Mutational analysis of a minibinder against the negative modulator of initiation of replication

The target was the negative modulator of initiation of replication from Gammaproteobacteria.

Target sequence: MIRKQSDEVMQKTITKLESLLNSEEFKQENKAVVRFLNILTILYRTNPEGFALATESLQGRTRVYFARDEGTLLMAGNHTKPKQIPDTPYWVITNTNSGRKMLMLEGAMQSMHLPEELIEQVRSYFTAN

Starting sequence of the binder: QNEEEENEAFIEKVADEIKDILNEYFDKYFGGGSKEAIDAFEEFRDKVIEIVKKILRELLKKQ

Here is the predicted structure of the unmutated complex.
């Protein structure tokens, strides 16, 4: 795939995310929710504006996945178990199956124009267990 | 009333636990499913939870 965009911000995200995904700590993590939050943290920290747009894109569907406060997520659905994405202003639902977590990450990463190879690497942490 | 609040808290706790179990079961046996499979499972899961909550409310109202 040929990249057509300025890669300055994208390359920062790719580098940071690859470092996370290849770290021993991440590979040893057994809880999908922890893996999920760690990935989301990187997406926000490296590209806050891209992340904001991605969350709006996902929330345009039939469900509310992300919000700037816990209360919105508690009111928007049943049994969502919202958690704050560490060191970010965002909250995310976490009481989902791993396939849903993978779809949320895939959608956000696609909206942020990250390469499919990286998306597949992320996907492997939510579909192989 | 206090009893009604306690009953609803119990029902919500049961619903939470059922949701966790169903999600875990789907992950274990159907992890990596298509978007269509994930959507279908979530619809099934939510219907099961609603039925359980309805039954529990009826039972606790009559105790």
């Amino acid at each position: 795939m040929i990249r057509k965009q300025s890669d300055e911000v994208m390359q920062k995200t790719i580098t940071k995310l690859e470092s996370l995904l290849n770290s021993e700590e991440f590979k040893q993590e057994n809880k999908a929710v922890v893996r999920f939050l760690n990935i989301l943290t990187i997406l926000y920290r490296t590209n806050p504006e891209g992340f904001a747009l991605a969350t709006e894109s996902l929330q345009g569907r039939t469900r509310v996945y992300f919000a700037r406060d816990e209360g919105t997520l508690l009111m928007a659905g049943n049994h969502t178990k919202p958690k704050q994405i560490p060191d970010t202003p965002y909250w995310v639902i976490t009481n989902t199956n791993s396939g849903r977590k993978m779809l949320m990450l895939e959608g956000a990463m696609q909206s942020m124009h990250l390469p499919e190879e990286l998306i597949e690497q992320v996907r492997s942490y939510f579909t192989a267990n | 009333q206090n009893e009604e609040e306690e009953n609803e808290a119990f029902i919500e706790k049961v619903a939470d636990e059922i949701k966790d179990i169903l999600n875990e079961y789907f992950d274990k046996y159907f992890g990596g499913g298509s978007k269509e499979a994930i959507d279908a499972f979530e619809e099934f899961r939510d219907k099961v939870i609603e039925i359980v909550k309805k039954i529990l409310r009826e039972l606790l109202k009559k105790q």

All structures and binding outcomes below were computed, and no experimental measurement supports them.

(1) With p.Asp20Ser and p.Asp39Leu, the binder's predicted hold on the target loosened relative to the starting design, the first reference. Asp20, in the binder's first helix, had formed a salt bridge with target Lys81, and Asp39, in the second, with target Arg100. Neither replacement was charged, and no reliable pose emerged. The loss could not be assigned to either mutation alone.

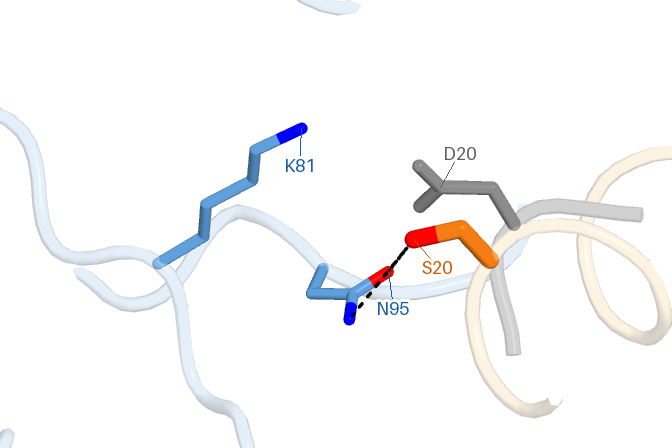
The p.Asp20Ser site with target Lys81 and Asn95, showing the old side chain in gray, the new in orange and target residues in blue. Here and below, any dashes link polar atoms that lie close in one sampled model; the text follows the consensus of the predictions, so the two can differ.

(2) The computed outcome for p.Asp27Leu was a large loss against the reference. Asp27, in the first helix, had rested against target Asn97 and Ser98 and hydrogen-bonded to the backbone and side chain of Ser98. A leucine side chain cannot form such bonds, which probably explained why the complex could not be modelled with confidence.

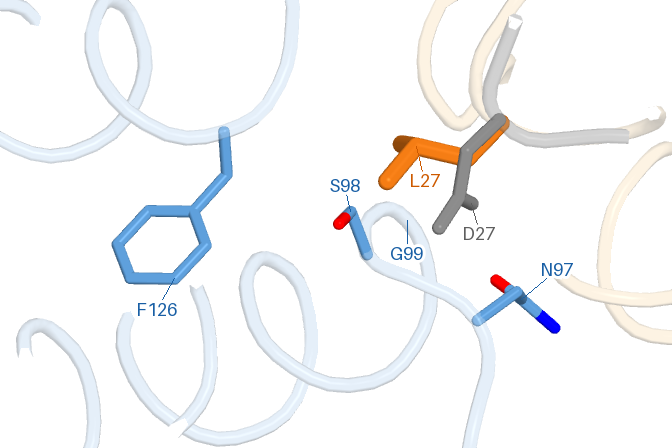
The p.Asp27Leu variant laid onto the earlier pose, with target Asn97, Ser98, Gly99 and Phe126.

(3) Against the reference, p.Asp27Glu was predicted to leave a far poorer binder. Its placement on the target was uncertain. Glutamate kept the charge but added a methylene group, suggesting that the bonds to target Ser98 depended on the shorter reach of aspartate.

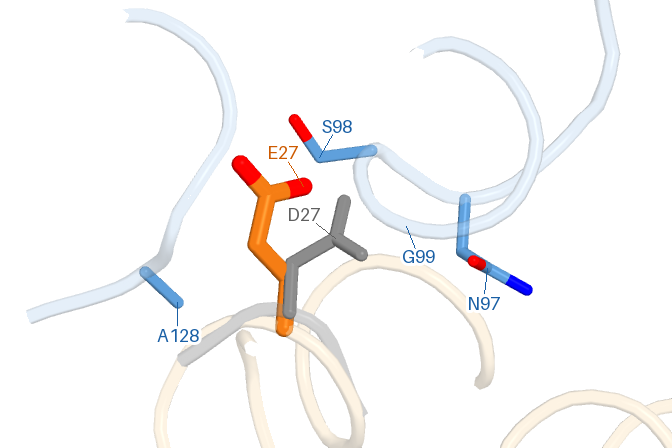
The p.Asp27Glu site with target Asn97, Ser98, Gly99 and Ala128.

(4) Following p.Gly32Ala, predicted affinity was essentially maintained. Gly32, in the loop between the binder's helices, had only grazed target Thr127. The alanine settled against that residue, but so small an added contact appeared to count for little, and the reference was retained.

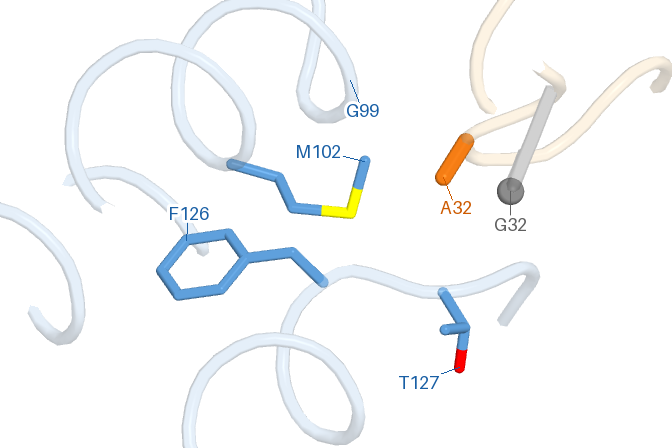
The p.Gly32Ala site with target Gly99, Met102, Phe126 and Thr127.

(5) After p.Asp16Gln and p.Asp20Glu, both in the first helix, the modelled interface was plausibly more stable. Gln16 still lay against target His79 but lacked the hydrogen bond Asp16 had made, while Glu20 preserved the salt bridge to target Lys81. Binder Lys19 also lost its bond to the His79 backbone. These contacts did not explain the gain, although both new residues generally suit a helix better than aspartate. This design became the reference.

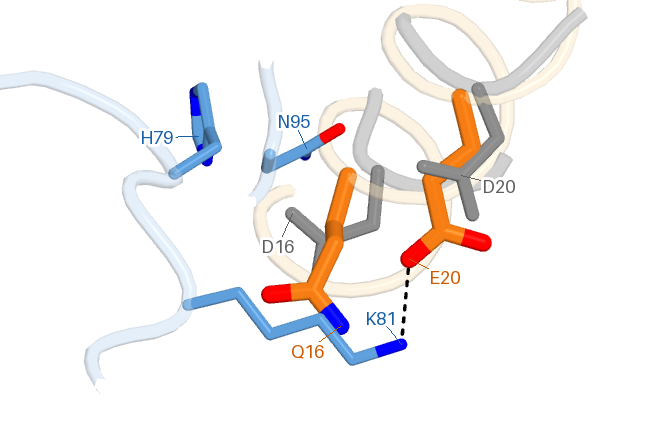
The p.Asp16Gln and p.Asp20Glu sites with target His79, Lys81 and Asn95.

(6) Under p.Lys19Gln, the interface was expected to become neither stronger nor weaker. Lys19, in the first helix, had hydrogen-bonded to the backbone of target Asn78 and leaned on His79 and Asn95. Gln19 bonded instead to the backbones of His79 and Asn95, and binder Asp46 gained a salt bridge with target Arg63. One polar arrangement seemed to substitute for another, and the mutation was not kept.

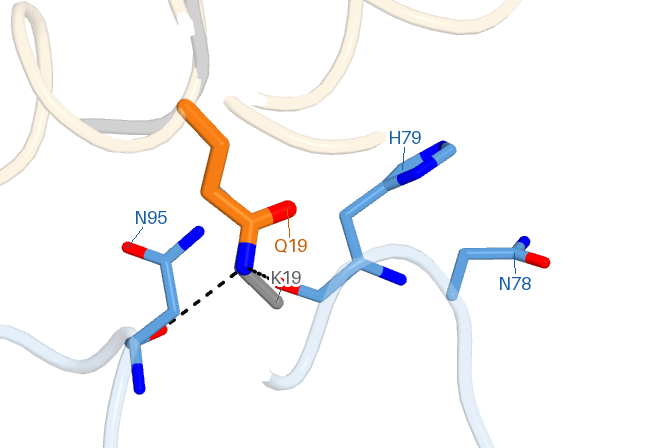
The p.Lys19Gln site with target Asn78, His79 and Asn95.

(7) With p.Asp27Asn, the predicted hold loosened greatly. No dependable pose was found to compare with the contacts of Asp27 at target Asn97 and Ser98. Asparagine is nearly the size of aspartate but neutral, with a donor in place of one accepting oxygen. Taken with the glutamate result, this implied that the site needed both the carboxylate and the short side chain.

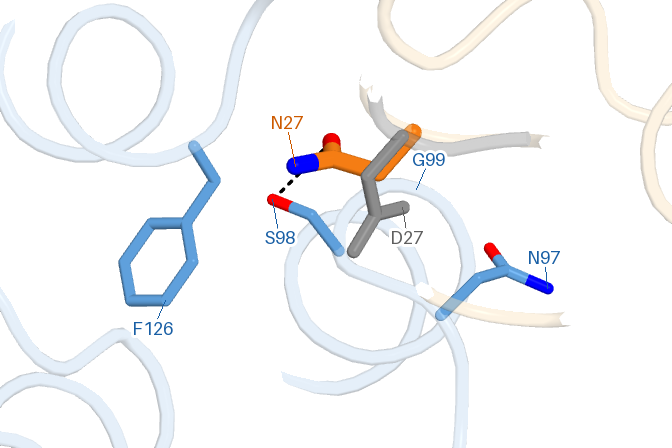
The p.Asp27Asn site with target Asn97, Ser98, Gly99 and Phe126.

(8) For p.Lys19Ser with p.Gly32Tyr, the computed outcome was a loss. Ser19 hydrogen-bonded to target Asn95 but gave up the lysine's bond to Asn78 and its packing on His79 and Asn95. Where the loop glycine had brushed target Thr127 and Ala128, Tyr32 lay against Gly99, Met102 and Arg123, and binder Ile49 also met target His79. Either the shortened side chain or the bulkier loop might have been responsible.

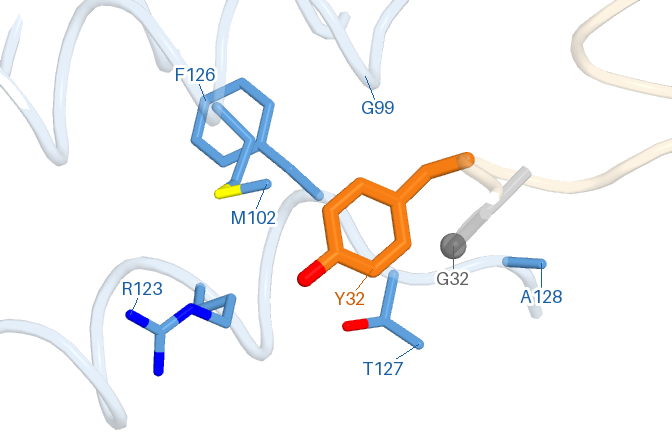
The p.Gly32Tyr site with target Gly99, Met102, Arg123, Phe126, Thr127 and Ala128.

(9) Relative to the reference, p.Gln16Ile was predicted to give a better binder. Gln16 had contacted only target His79, whereas Ile16 packed against both His79 and Lys81, and its backbone hydrogen-bonded to target Asn95. Binder Glu20 also came to rest against Lys81. The branched hydrocarbon probably fitted well between the histidine ring and the aliphatic stem of the lysine. This design was adopted as the reference.

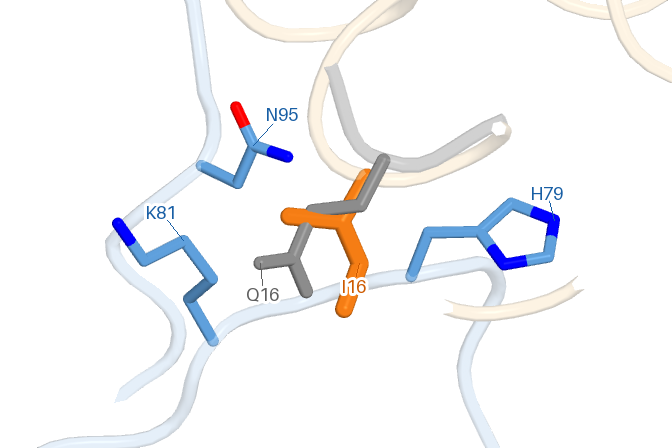
The p.Gln16Ile site with target His79, Lys81 and Asn95.

(10) Modelled affinity following p.Ile49Val stayed at about the level of the reference. Both side chains, in the second helix, made only glancing contact with target His79, so removing a methylene group presumably cost little. Ile49 was retained.

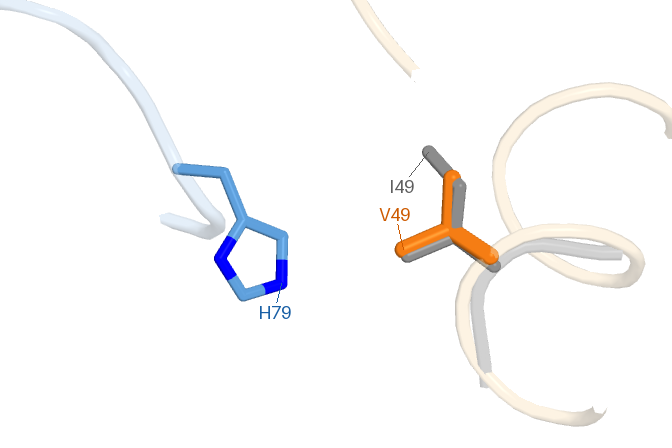
The p.Ile49Val site with target His79.

(11) After p.Glu3Gln and p.Glu6Leu, the predicted interface was plausibly as stable as before. Both positions lay near the start of the first helix and had no persistent contact with the target in either form. Their charges seemed dispensable, and the reference was unchanged.

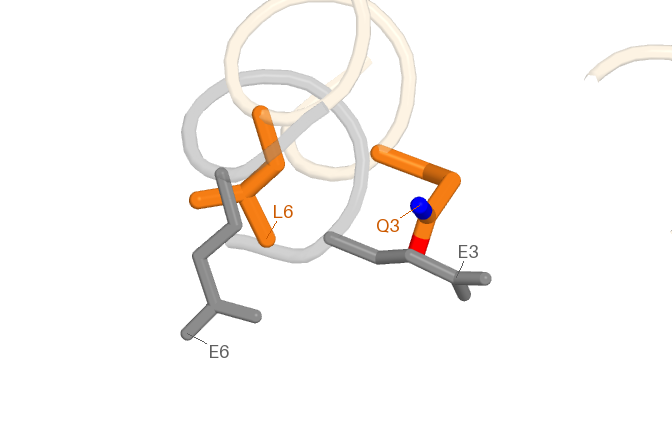
The p.Glu3Gln and p.Glu6Leu sites, with no target residue near enough to be drawn.

(12) Under p.Glu50Ala and p.Lys62Gln, both in the second helix, the computed interface became neither stronger nor weaker. Ala50 lost the faint contact of Glu50 with target His79, and position 62 engaged the target neither before nor after. Neither mutation was carried forward.

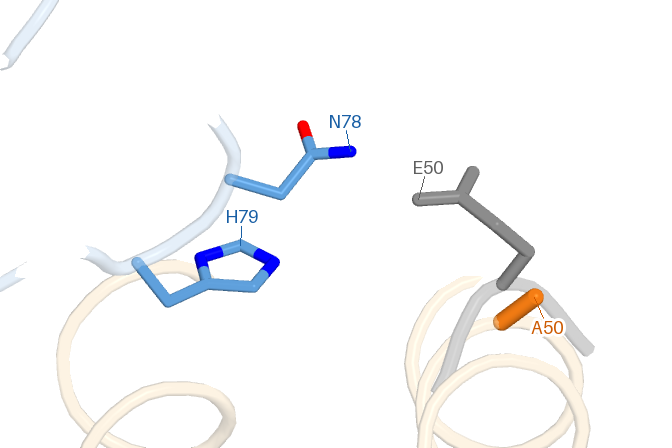
The p.Glu50Ala site with target Asn78 and His79.

(13) With p.Glu6Leu and p.Arg45Gln, the predicted hold tightened. Position 6 remained free of the target, and Gln45, in the second helix, lost the arginine's slight contact with target Asn97. Binder Ile38 gained packing on target Arg100, and Ile49 on His79, while hydrogen bonds from binder Ile16 and Asn23 to target Asn95, and from binder Lys53 to His79, were lost. Arg45 had stood near target Arg63 in the starting design, so relief of charge repulsion was a possible cause. Leu6 had also appeared in design 11 without benefit, but neither mutation was tested alone. Both entered the new reference.

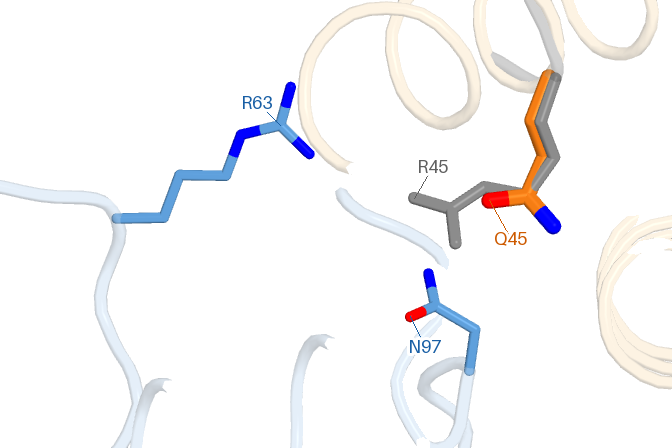
The p.Arg45Gln site with target Arg63 and Asn97.

(14) The predicted outcome for p.Glu20Arg was a loss. The salt bridge to target Lys81 disappeared, and Arg20 merely skimmed target Asn95. Binder Ile16 and Lys19 gained hydrogen bonds to Asn95, and binder Asn23 to the backbone of target Asn97, while binder Glu42 lost its bond to Asn97. The new bonds apparently did not compensate for placing a positive charge where Lys81 had had an acidic partner.

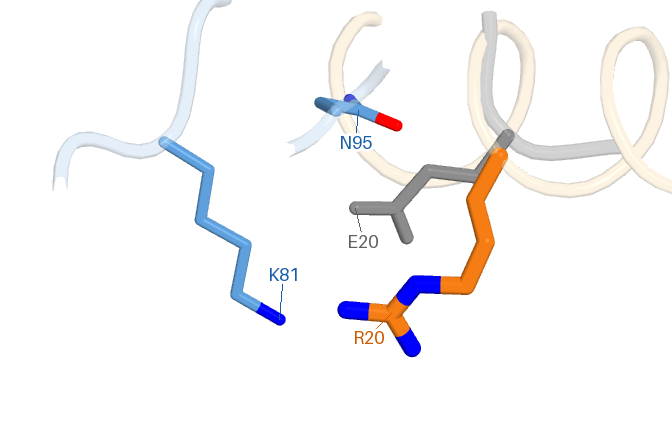
The p.Glu20Arg site with target Lys81 and Asn95.

(15) Against the reference, p.Asp27Leu with p.Lys28Asn was predicted to produce a much poorer binder. Leu27 still touched target Ser98, but the hydrogen bonds to it and the packing on Asn97 were gone. Position 28, also in the first helix, had no stable target contact in either form. Binder Ile16 and Asn23 regained bonds to target Asn95. Design 2 pointed to the leucine as the likely cause of the loss.

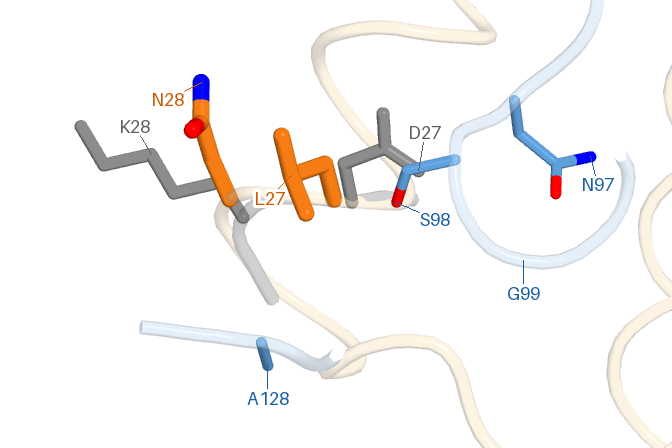
The p.Asp27Leu and p.Lys28Asn sites with target Asn97, Ser98, Gly99 and Ala128.

(16) Following p.Glu50Asp, computed affinity was broadly maintained. The shorter acid no longer grazed target His79. As with alanine in design 12, this marginal contact seemed unimportant, and the reference stood.

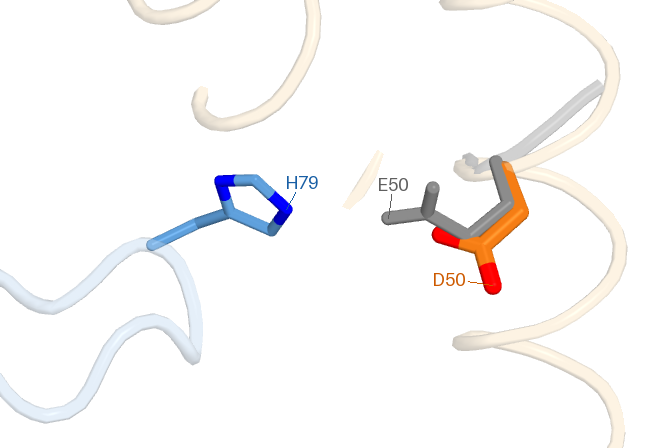
The p.Glu50Asp site with target His79.

(17) The modelled interface after p.Gly31Asn was plausibly as stable as that of the reference. Gly31, in the binder's loop, had scarcely reached target Thr127, whereas Asn31 lay against it and hydrogen-bonded to the backbone of target Phe126. As with Ala32, extra contact here brought no evident benefit, and the mutation was not kept.

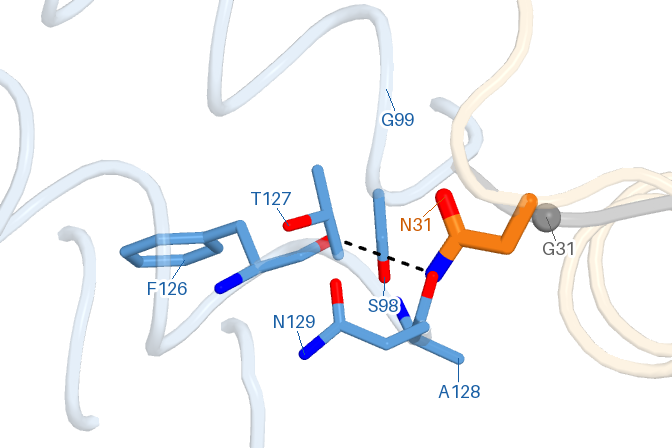
The p.Gly31Asn site with target Ser98, Gly99, Phe126, Thr127, Ala128 and Asn129.

(18) Under p.Asp27Leu and p.Lys28Ser, the interface was expected to become much weaker. Leu27 left target Asn97 and Ser98 for Ala128, and Ser28, like the lysine, made no lasting target contact. Binder Ile16 and Asn23 gained hydrogen bonds to target Asn95, and Asn23 also to the Asn97 backbone. Once more, bonds elsewhere did not appear to replace those of Asp27.

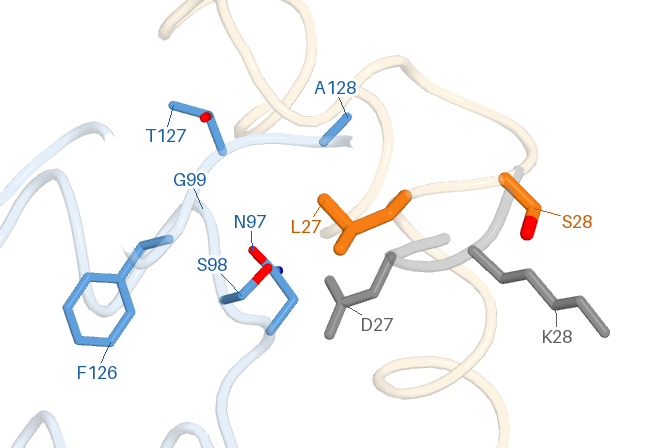
The p.Asp27Leu and p.Lys28Ser sites with target Asn97, Ser98, Gly99, Phe126, Thr127 and Ala128.

Design 13 was the best overall. It differed from the start by p.Glu6Leu, p.Asp16Ile, p.Asp20Glu and p.Arg45Gln, had a confidently modelled interface, and was predicted to bind far better.

Final sequence: QNEEELNEAFIEKVAIEIKEILNEYFDKYFGGGSKEAIDAFEEFQDKVIEIVKKILRELLKKQ

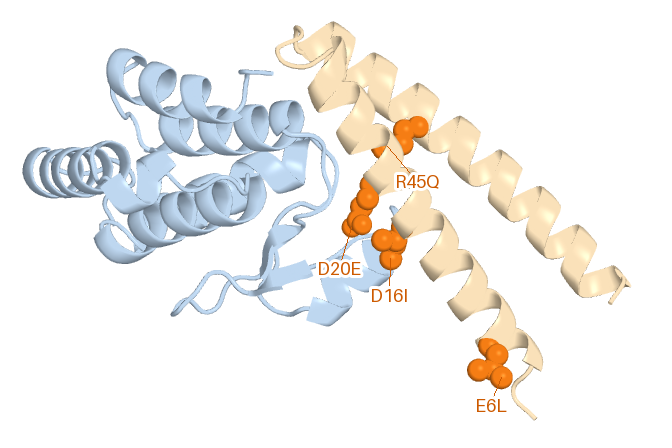
The whole final complex, with the target in pale blue, the binder in pale orange and the side chains that differ from the start as orange spheres.

Above all, the predictions favored aspartate at binder position 27, hydrogen-bonded to target Ser98. They also favored a branched hydrophobic residue at 16, against target His79 and Lys81, and an acid at 20, paired with Lys81. Position 19 accepted lysine or glutamine beside the target's Asn78, His79 and Asn95. A neutral residue at 45 was favored more tentatively.

The rest of the final interface was not tested by single mutations, except at position 49. Binder Asp39 and Glu42 paired with target Arg100, and Asp46 with Arg63, presenting acids to a basic patch. Binder Glu12, Ala15, Ile49 and Lys53 surrounded target His79, while Asn23, Phe26 and Phe41 covered the target loop from Asn95 to Asn97. Binder Lys35 and Ile38 lay on the target helix bearing Leu103.

Little was predicted to come from the small changes at loop positions 31 and 32, or from those at 49 and 50. The changes to avoid, on these predictions, were a longer, neutral or hydrophobic replacement for Asp27, a positive charge at 20, removal of the acids at 20 and 39 together, and serine at 19 combined with tyrosine at 32.